The target is a bacterial glutaredoxin family protein.

Target sequence: MQQGNERVVVYGADWCGVTTGTLRHLDQIGVPYDYVDVDQDAAASQWVKDQNKGKELKPTLDIEGEVLSAPRDYMLDDALKRHGILA

Starting minibinder sequence: SEELLELILEAFERFFEEQGESEDDFENLEDNLRILFDFNDGRINLREFASTIFSFLKSRHIDVEKVLKFLGRRANSRDLRRFFEAFRRYVNQ

Predicted structure:
Amino acid sequence: MQQGNERVVVYGADWCGVTTGTLRHLDQIGVPYDYVDVDQDAAASQWVKDQNKGKELKPTLDIEGEVLSAPRDYMLDDALKRHGILA
Amino acid sequence: SEELLELILEAFERFFEEQGESEDDFENLEDNLRILFDFNDGRINLREFASTIFSFLKSRHIDVEKVLKFLGRRANSRDLRRFFEAFRRYVNQ
């Protein structure tokens, strides 16, 4: 599910420390993103569950159609490179 | 340790069951604590877990005082007591 204008969309929740850690990482490497709070967006919540076998895993990232569920930073960086978002 | 993680999860599962709270809410908390555990290389940072749990309970409008009373009655190991003390401190700051 793509929302906003950025190539990276992060679906998560403010209470989730893994979500905020991933957002911090994206900020540190200078990659822009749109953030979607699934606690405030039922359609986004359902989409996340659909990508994760019914589980609302956070964060879930949509990188130009590639979906990553709670990726470690190195896995996220690899995907961003595959999409030409990171050099 | 994984043993402590499972004790924490079981304590909250019982709380959610006994208080009639949503099973989906427990599963959401469980999934996120397991991810956090894995990100910490199989370790539990007591303050990080406490803050995540507290923020989750608040987001679901779950009475944190009921949680504290429930957990206080069920701390049956040294490691679980340490976790519950860290959680109580976080709640009361």
């Amino acid at each position: 599910m793509q929302q906003g204008n950025e190539r990276v969309v992060v679906y998560g929740a403010d209470w989730c420390g893994v979500t905020t850690g991933t957002l911090r990482h994206l900020d540190q490497i200078g990659v822009p993103y749109d953030y979607v709070d699934v606690d405030q967006d039922a359609a986004a919540s359902q989409w996340v569950k659909d990508q994760n076998k019914g589980k609302e895993l956070k964060p879930t990232l949509d990188i130009e159609g590639e979906v990553l569920s709670a990726p470690r930073d190195y896995m996220l960086d690899d995907a961003l490179k595959r999409h030409g978002i990171l050099a | 340790s994984e043993e402590l993680l499972e004790l924490i999860l079981e304590a909250f599962e019982r709380f959610f069951e006994e208080q009639g709270e949503s099973e989906d809410d427990f599963e959401n908390l469980e999934d996120n604590l397991r991810i956090l555990f894995d990100f910490n290389d199989g370790r539990i940072n007591l303050r990080e877990f406490a803050s995540t749990i507290f923020s989750f309970l608040k987001s679901r409008h779950i009475d944190v005082e009921k949680v504290l009373k429930f957990l206080g009655r069920r701390a049956n190991s040294r490691d679980l007591r340490r976790f519950f003390e860290a959680f109580r401190r976080y709640v009361n700051q």

All structures and effects described here come from a predictive model, not from measurement, and real binding may differ.

The first round makes the replacement I35L in the binder's second helix, and the modelled interface deteriorates. Isoleucine rests against the target's V18 and A70, whereas leucine keeps only A70. The two side chains are the same size but branch at different points, and leaving V18 is the likely cost in this design.

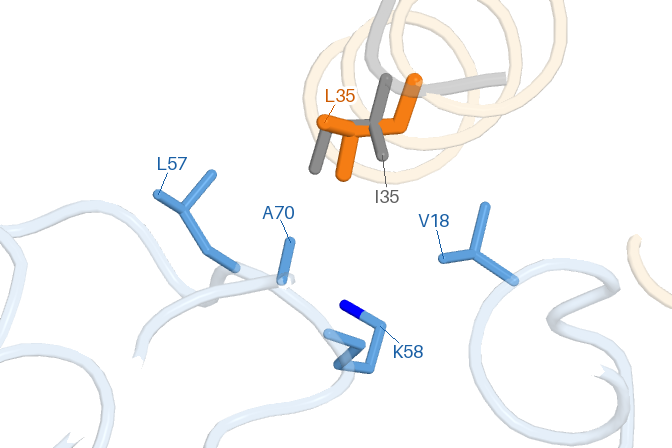
I35L near target V18, L57, K58 and A70, with the old side chain gray, the new one orange and target residues blue. These views use one predicted model apiece and draw its polar contacts as dashes; the text follows the consensus of the predictions, so the two can differ.

Next comes R60Y, in the third helix, which is predicted to weaken binding. Arginine forms a salt bridge with the target's D39. Tyrosine hydrogen-bonds to that aspartate and also leans on target W15, but these neutral contacts apparently do not make up for the charge pair.

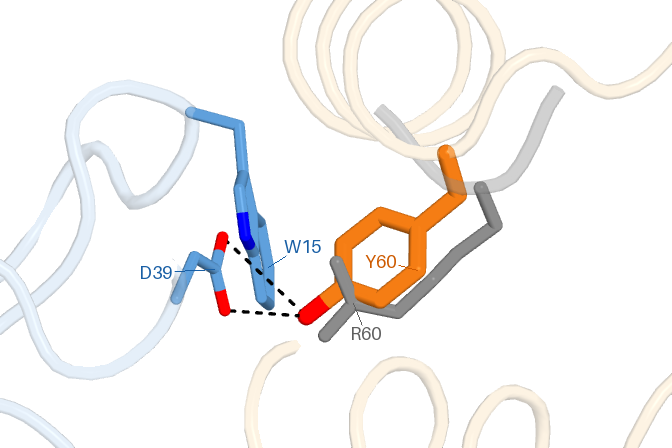
R60Y with target W15 and D39.

D31T+S59D is predicted to destabilize the complex greatly. T31 still touches the target's L57 but cannot keep the aspartate's salt bridge to target K55. Binder position 59, which only grazed target W15, now lies against it and brings a negative charge close to target D39. Either the lost attraction or the new repulsion could be responsible.

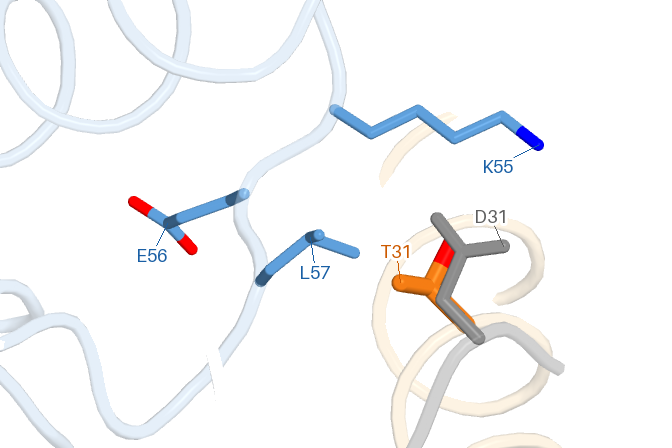
D31T with target K55, E56 and L57.

With N28Q+N32W, the modelled interface deteriorates sharply. Both asparagines lie against the target's W15, and N28 also hydrogen-bonds to target E56 and K58. The model cannot place the variant reliably, so its contacts are unknown. Both new side chains are larger, and crowding around W15 is one possible cause.

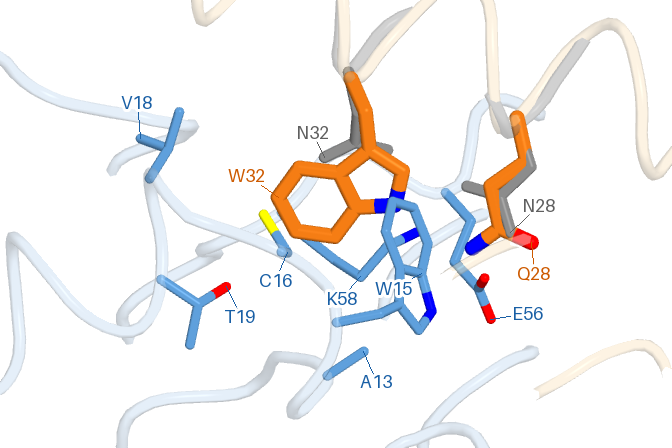
N28Q+N32W laid onto the earlier design's pose, with target residues including W15, C16, E56 and K58.

The replacement F39H, in the second helix, is predicted to strengthen binding. Phenylalanine sits against the target's V18 and R72. Histidine gives up V18, stays on R72 and adds a hydrogen bond to the backbone of target A70. A smaller ring with polar nitrogens seems to suit this spot, where a backbone group is available as a partner. F39H is carried forward.

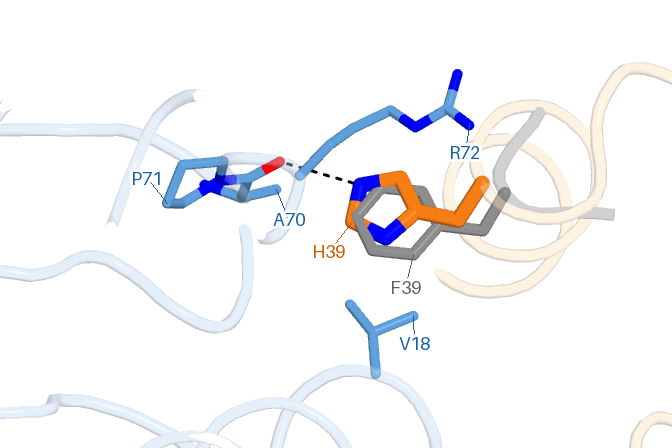
F39H with target V18, A70, P71 and R72.

On this new background, N28D+F56Y is predicted to destabilize the complex. D28 turns the hydrogen bond with target K58 into a salt bridge, but it also sits near the like charge of target E56. Both replaced residues stay in contact with target W15. Repulsion may outweigh the new charge pair, although the tyrosine's added hydroxyl could also contribute.

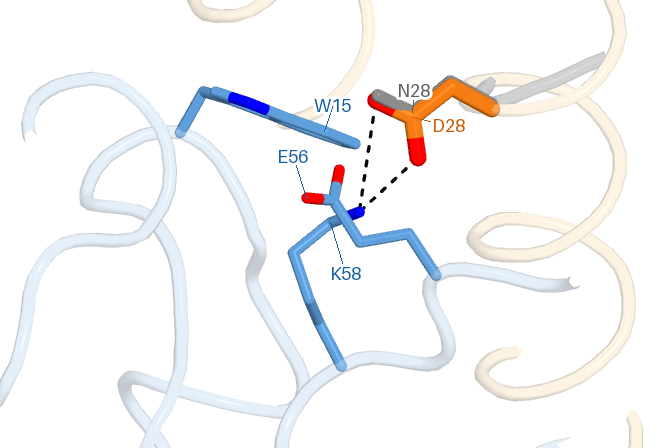
N28D with target W15, E56 and K58.

The following round, D41W+F56M, is predicted to weaken binding severely. In the binder's loop, tryptophan lies against target R72 where aspartate made a salt bridge. M56 still meets target W15, though without an aromatic ring. Elsewhere, binder N28 loses its hydrogen bond to target K58, and binder R60 its salt bridge to target D39, so the disturbance reaches beyond the replaced positions.

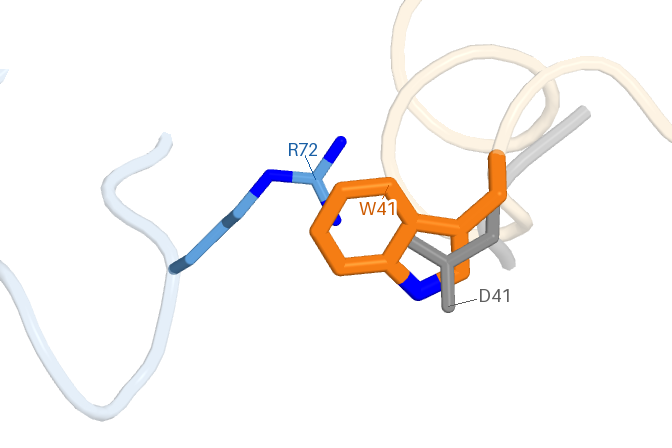
D41W with target R72.

The modelled interface also deteriorates greatly with I35E+D41Q, which yields no trustworthy pose. In the best design so far, I35 sits among the target's V18, L57 and A70, and D41 pairs with target R72. Burying a carboxylate in that nonpolar patch would be costly, and glutamine lacks the charge for a salt bridge. The two effects cannot be separated.

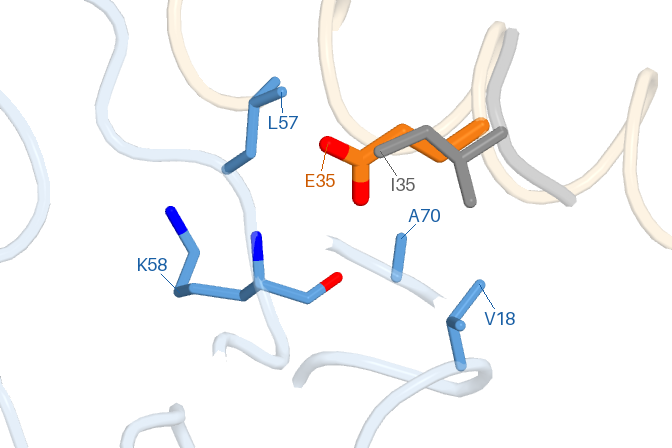
I35E with target V18, L57, K58 and A70.

N28S+I35D is likewise predicted to destabilize the complex severely, and again the binder's placement is uncertain. Serine may be too short to reproduce N28's contacts with target W15 and K58. Aspartate offers the same nonpolar patch another acid, which fits the idea that position 35 needs a hydrophobic side chain, though neither acid is tested alone.

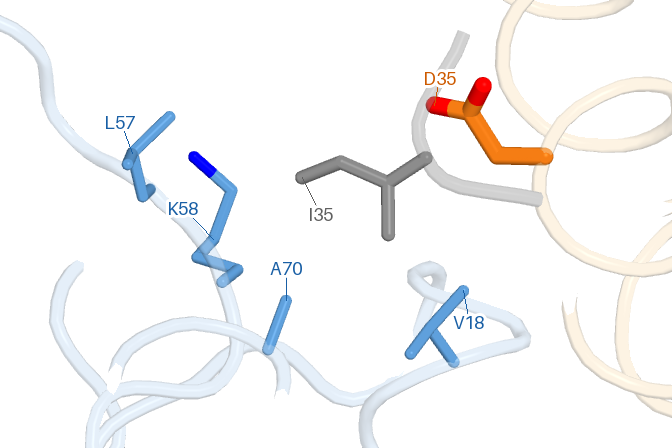
I35D with target V18, L57, K58 and A70.

N32V+H39Y is predicted to weaken binding by a wide margin. Before the change, N32 touches the target's W15 and C16, while H39 engages target A70 and R72. Afterwards the binder adopts a different pose, in which neither new residue keeps a consistent contact. Valine has no polar group and tyrosine is bulkier than histidine, so either might unsettle the original arrangement.

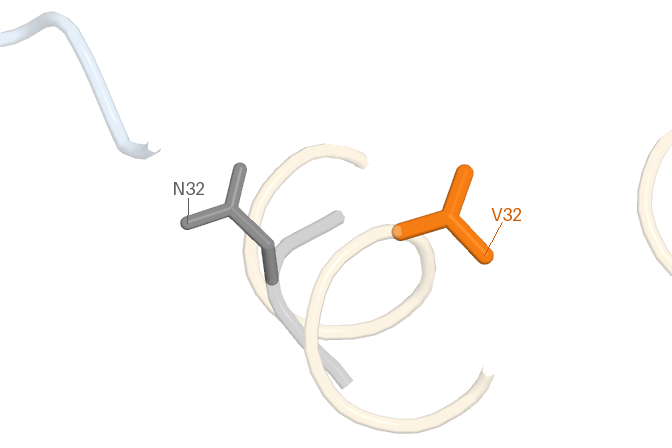
N32V, with the old binder laid onto the new pose and no target residue close enough to be drawn.

With D31N+D38E, the modelled interface is essentially unchanged, and the pair is not kept. N31 stays against target L57 but loses the salt bridge to target K55. Binder position 38 only brushes target R72 with either acid. The K55 bridge therefore looks dispensable, which suggests that its loss alone does not account for the D31T+S59D result.

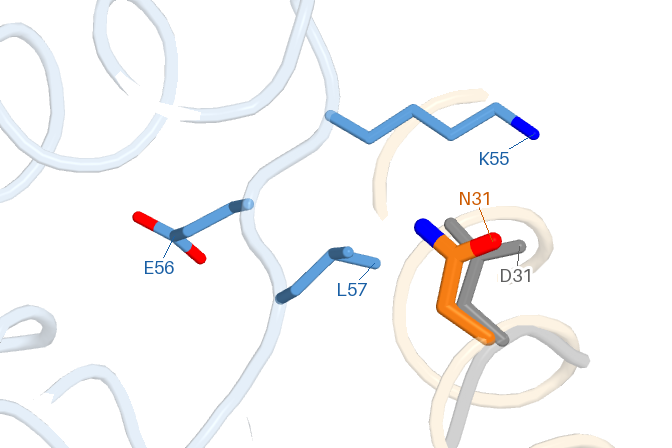
D31N with target K55, E56 and L57.

The round N32Q+I35L is predicted to stabilize the complex. Glutamine keeps the target's W15 and C16, and its extra length lets it reach target K58 and hydrogen-bond to the backbone there. L35 holds target L57 and A70 but leaves V18, which binder H39 now touches.

Leucine was unfavorable alone in the starting design. The new hydrogen bond may outweigh that cost, or histidine's contact with V18 may offset it. Both replacements join F39H in the best design so far.

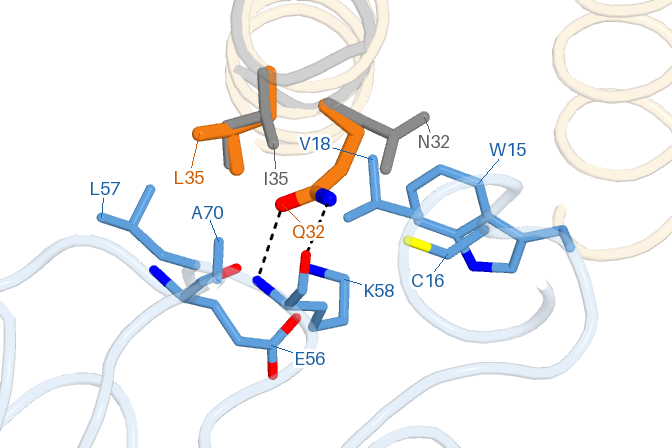
N32Q+I35L with target residues including W15, C16, V18, L57, K58 and A70.

The modelled interface improves with R14E+S55K, and both are carried forward. Binder position 14, in the first helix, has no lasting target contact before or after. Binder K55, in the third, lies against target W15 as serine did, and binder L36 gains a contact with target G17. Lysine's long chain may cover the tryptophan ring better, but the contacts do not clearly explain the gain or show which replacement supplies it.

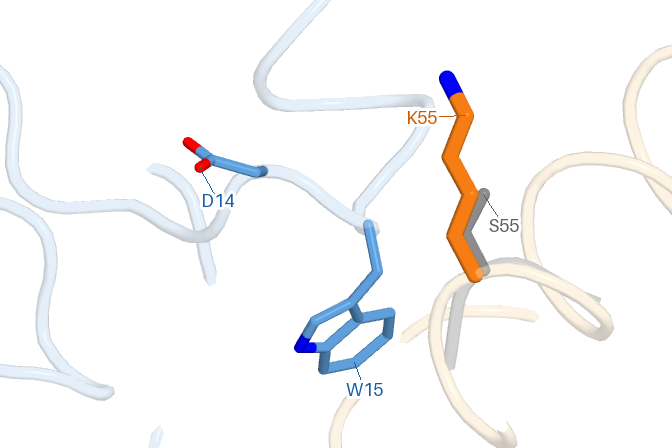
S55K with target D14 and W15.

Q32V+R60I is predicted to weaken binding markedly. V32 retains the target's W15 and C16 but no longer reaches K58 or its backbone. I60 loses the salt bridge to target D39 and finds no steady partner. The binder's N28, L35 and H39 also let go of target E56, L57 and V18, respectively. Removing polar anchors from both helices seems to loosen the wider interface.

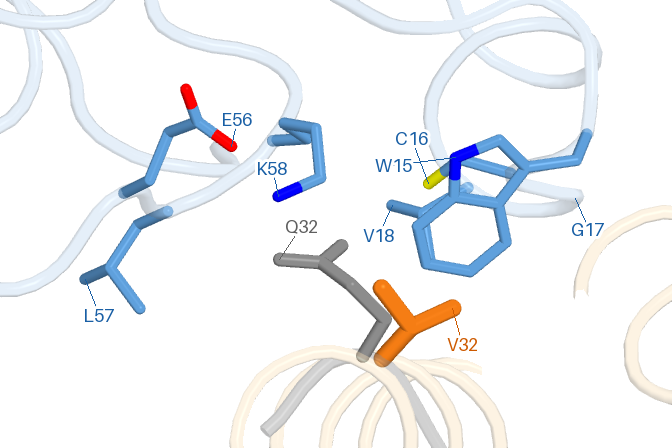
Q32V with target residues including W15, C16 and K58.

A large deterioration of the modelled interface follows Q32M+K55E, for which no dependable pose emerges. Methionine has roughly glutamine's reach but lacks the amide that bonds to the backbone of target K58. Glutamate reverses the charge at binder position 55, beside target W15, which itself follows the acidic D14. Both are plausible liabilities, but neither is isolated.

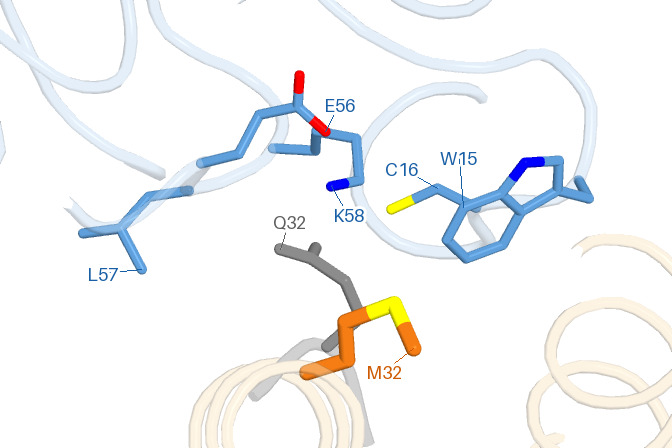
Q32M with target W15, C16, E56, L57 and K58.

K55L+F56S is predicted to destabilize the complex substantially. Both new residues still touch target W15, yet binder N28 loses its hydrogen bond to target E56 and binder Q32 slips off target C16. Serine offers much less surface than phenylalanine, and leucine drops lysine's charge. Merely touching the tryptophan appears to be insufficient.

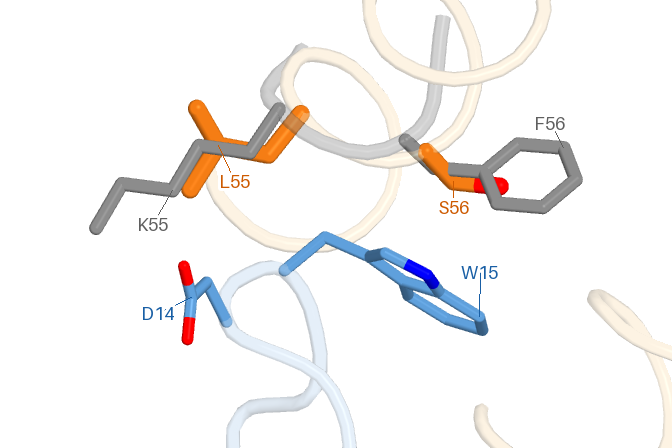
K55L+F56S with target D14 and W15.

With H39W+T52I, predicted binding weakens considerably. Tryptophan keeps the target's V18 and R72 and adds P71, but loses histidine's hydrogen bond to the A70 backbone. I52 stays on target W15 but lacks the hydroxyl that bonded to the backbone of target G17, and binder L36 also leaves G17. Extra nonpolar bulk seems a poor exchange for these backbone bonds.

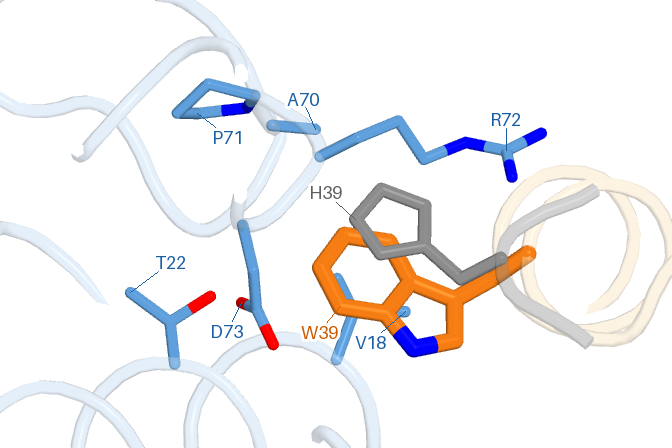
H39W with target residues including V18, A70, P71 and R72.

The single replacement D31Y makes the modelled interface deteriorate drastically, leaving the pose unresolved. Aspartate pairs with the target's K55 and rests on L57. Since asparagine was tolerated here alongside D38E, the ring's bulk is a likelier cause than the missing charge.

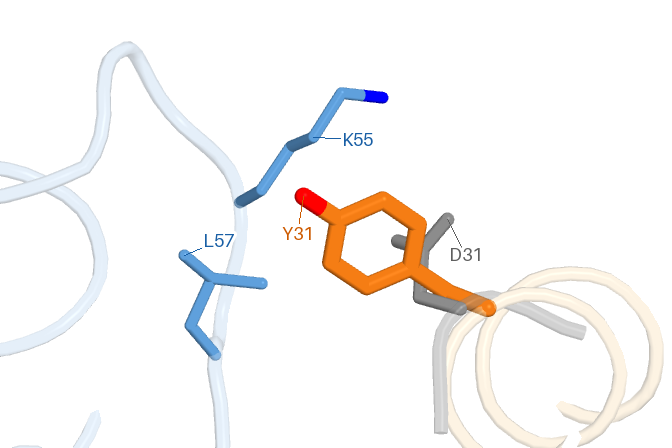
D31Y with target K55 and L57.

L29F+F56Y is predicted to weaken binding. Binder position 29 only skims target W15 with either residue, and Y56 keeps its contact with W15. However, binder N28 loses target W15 and E56, and binder D31 loses target L57. The larger side chains may nudge the second helix out of place. Both rounds containing F56Y are unfavorable, but each includes another replacement.

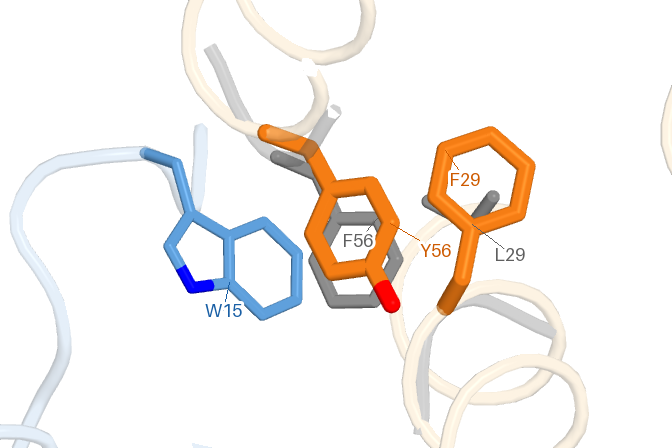
L29F+F56Y with target W15.

The best design overall carries R14E+N32Q+I35L+F39H+S55K. Its interface is modelled with confidence, and it is predicted to bind much more strongly than the starting design.

Final sequence: SEELLELILEAFEEFFEEQGESEDDFENLEDQLRLLFDHNDGRINLREFASTIFKFLKSRHIDVEKVLKFLGRRANSRDLRRFFEAFRRYVNQ

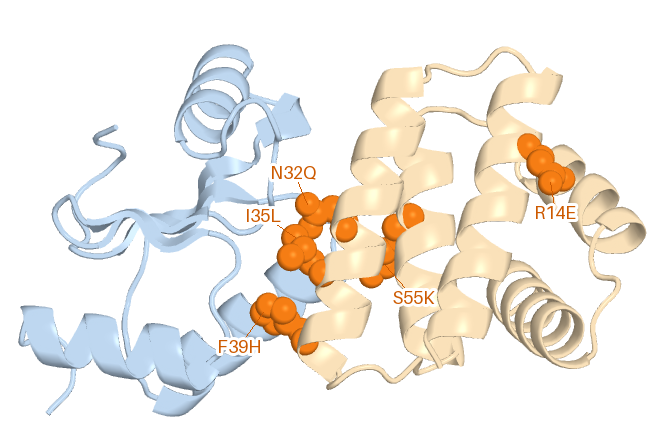
The whole final complex, with the target pale blue, the binder pale orange and side chains that differ from the start as orange spheres.

For this target, the predictions favor a binder that surrounds W15, using N28 and Q32 from the second helix and T52, K55 and F56 from the third. They favor keeping phenylalanine at 56, and nonpolar residues at 35 and 36 against the target's G17, V18, L57 and A70. Leucine at 35 is favored only in the company of Q32 and H39.

The preferred design also has polar groups that reach the target's backbone: Q32 to K58, H39 to A70 and T52 to G17. Of these, only histidine's benefit is shown by a single replacement. A neutral amide at 28 bonds to the side chains of target E56 and K58. Binder R60 pairs with target D39, and binder D41 with target R72, while position 31 appears to need a compact aspartate or asparagine more than a charge.

The predictions argue against a bulky ring at 31 and against giving up arginine at 60. With less certainty, because the replacements come in pairs, they also disfavor acids at 35, acids close to the target's D39 or E56, and exchanging backbone hydrogen bonds for hydrophobic contact.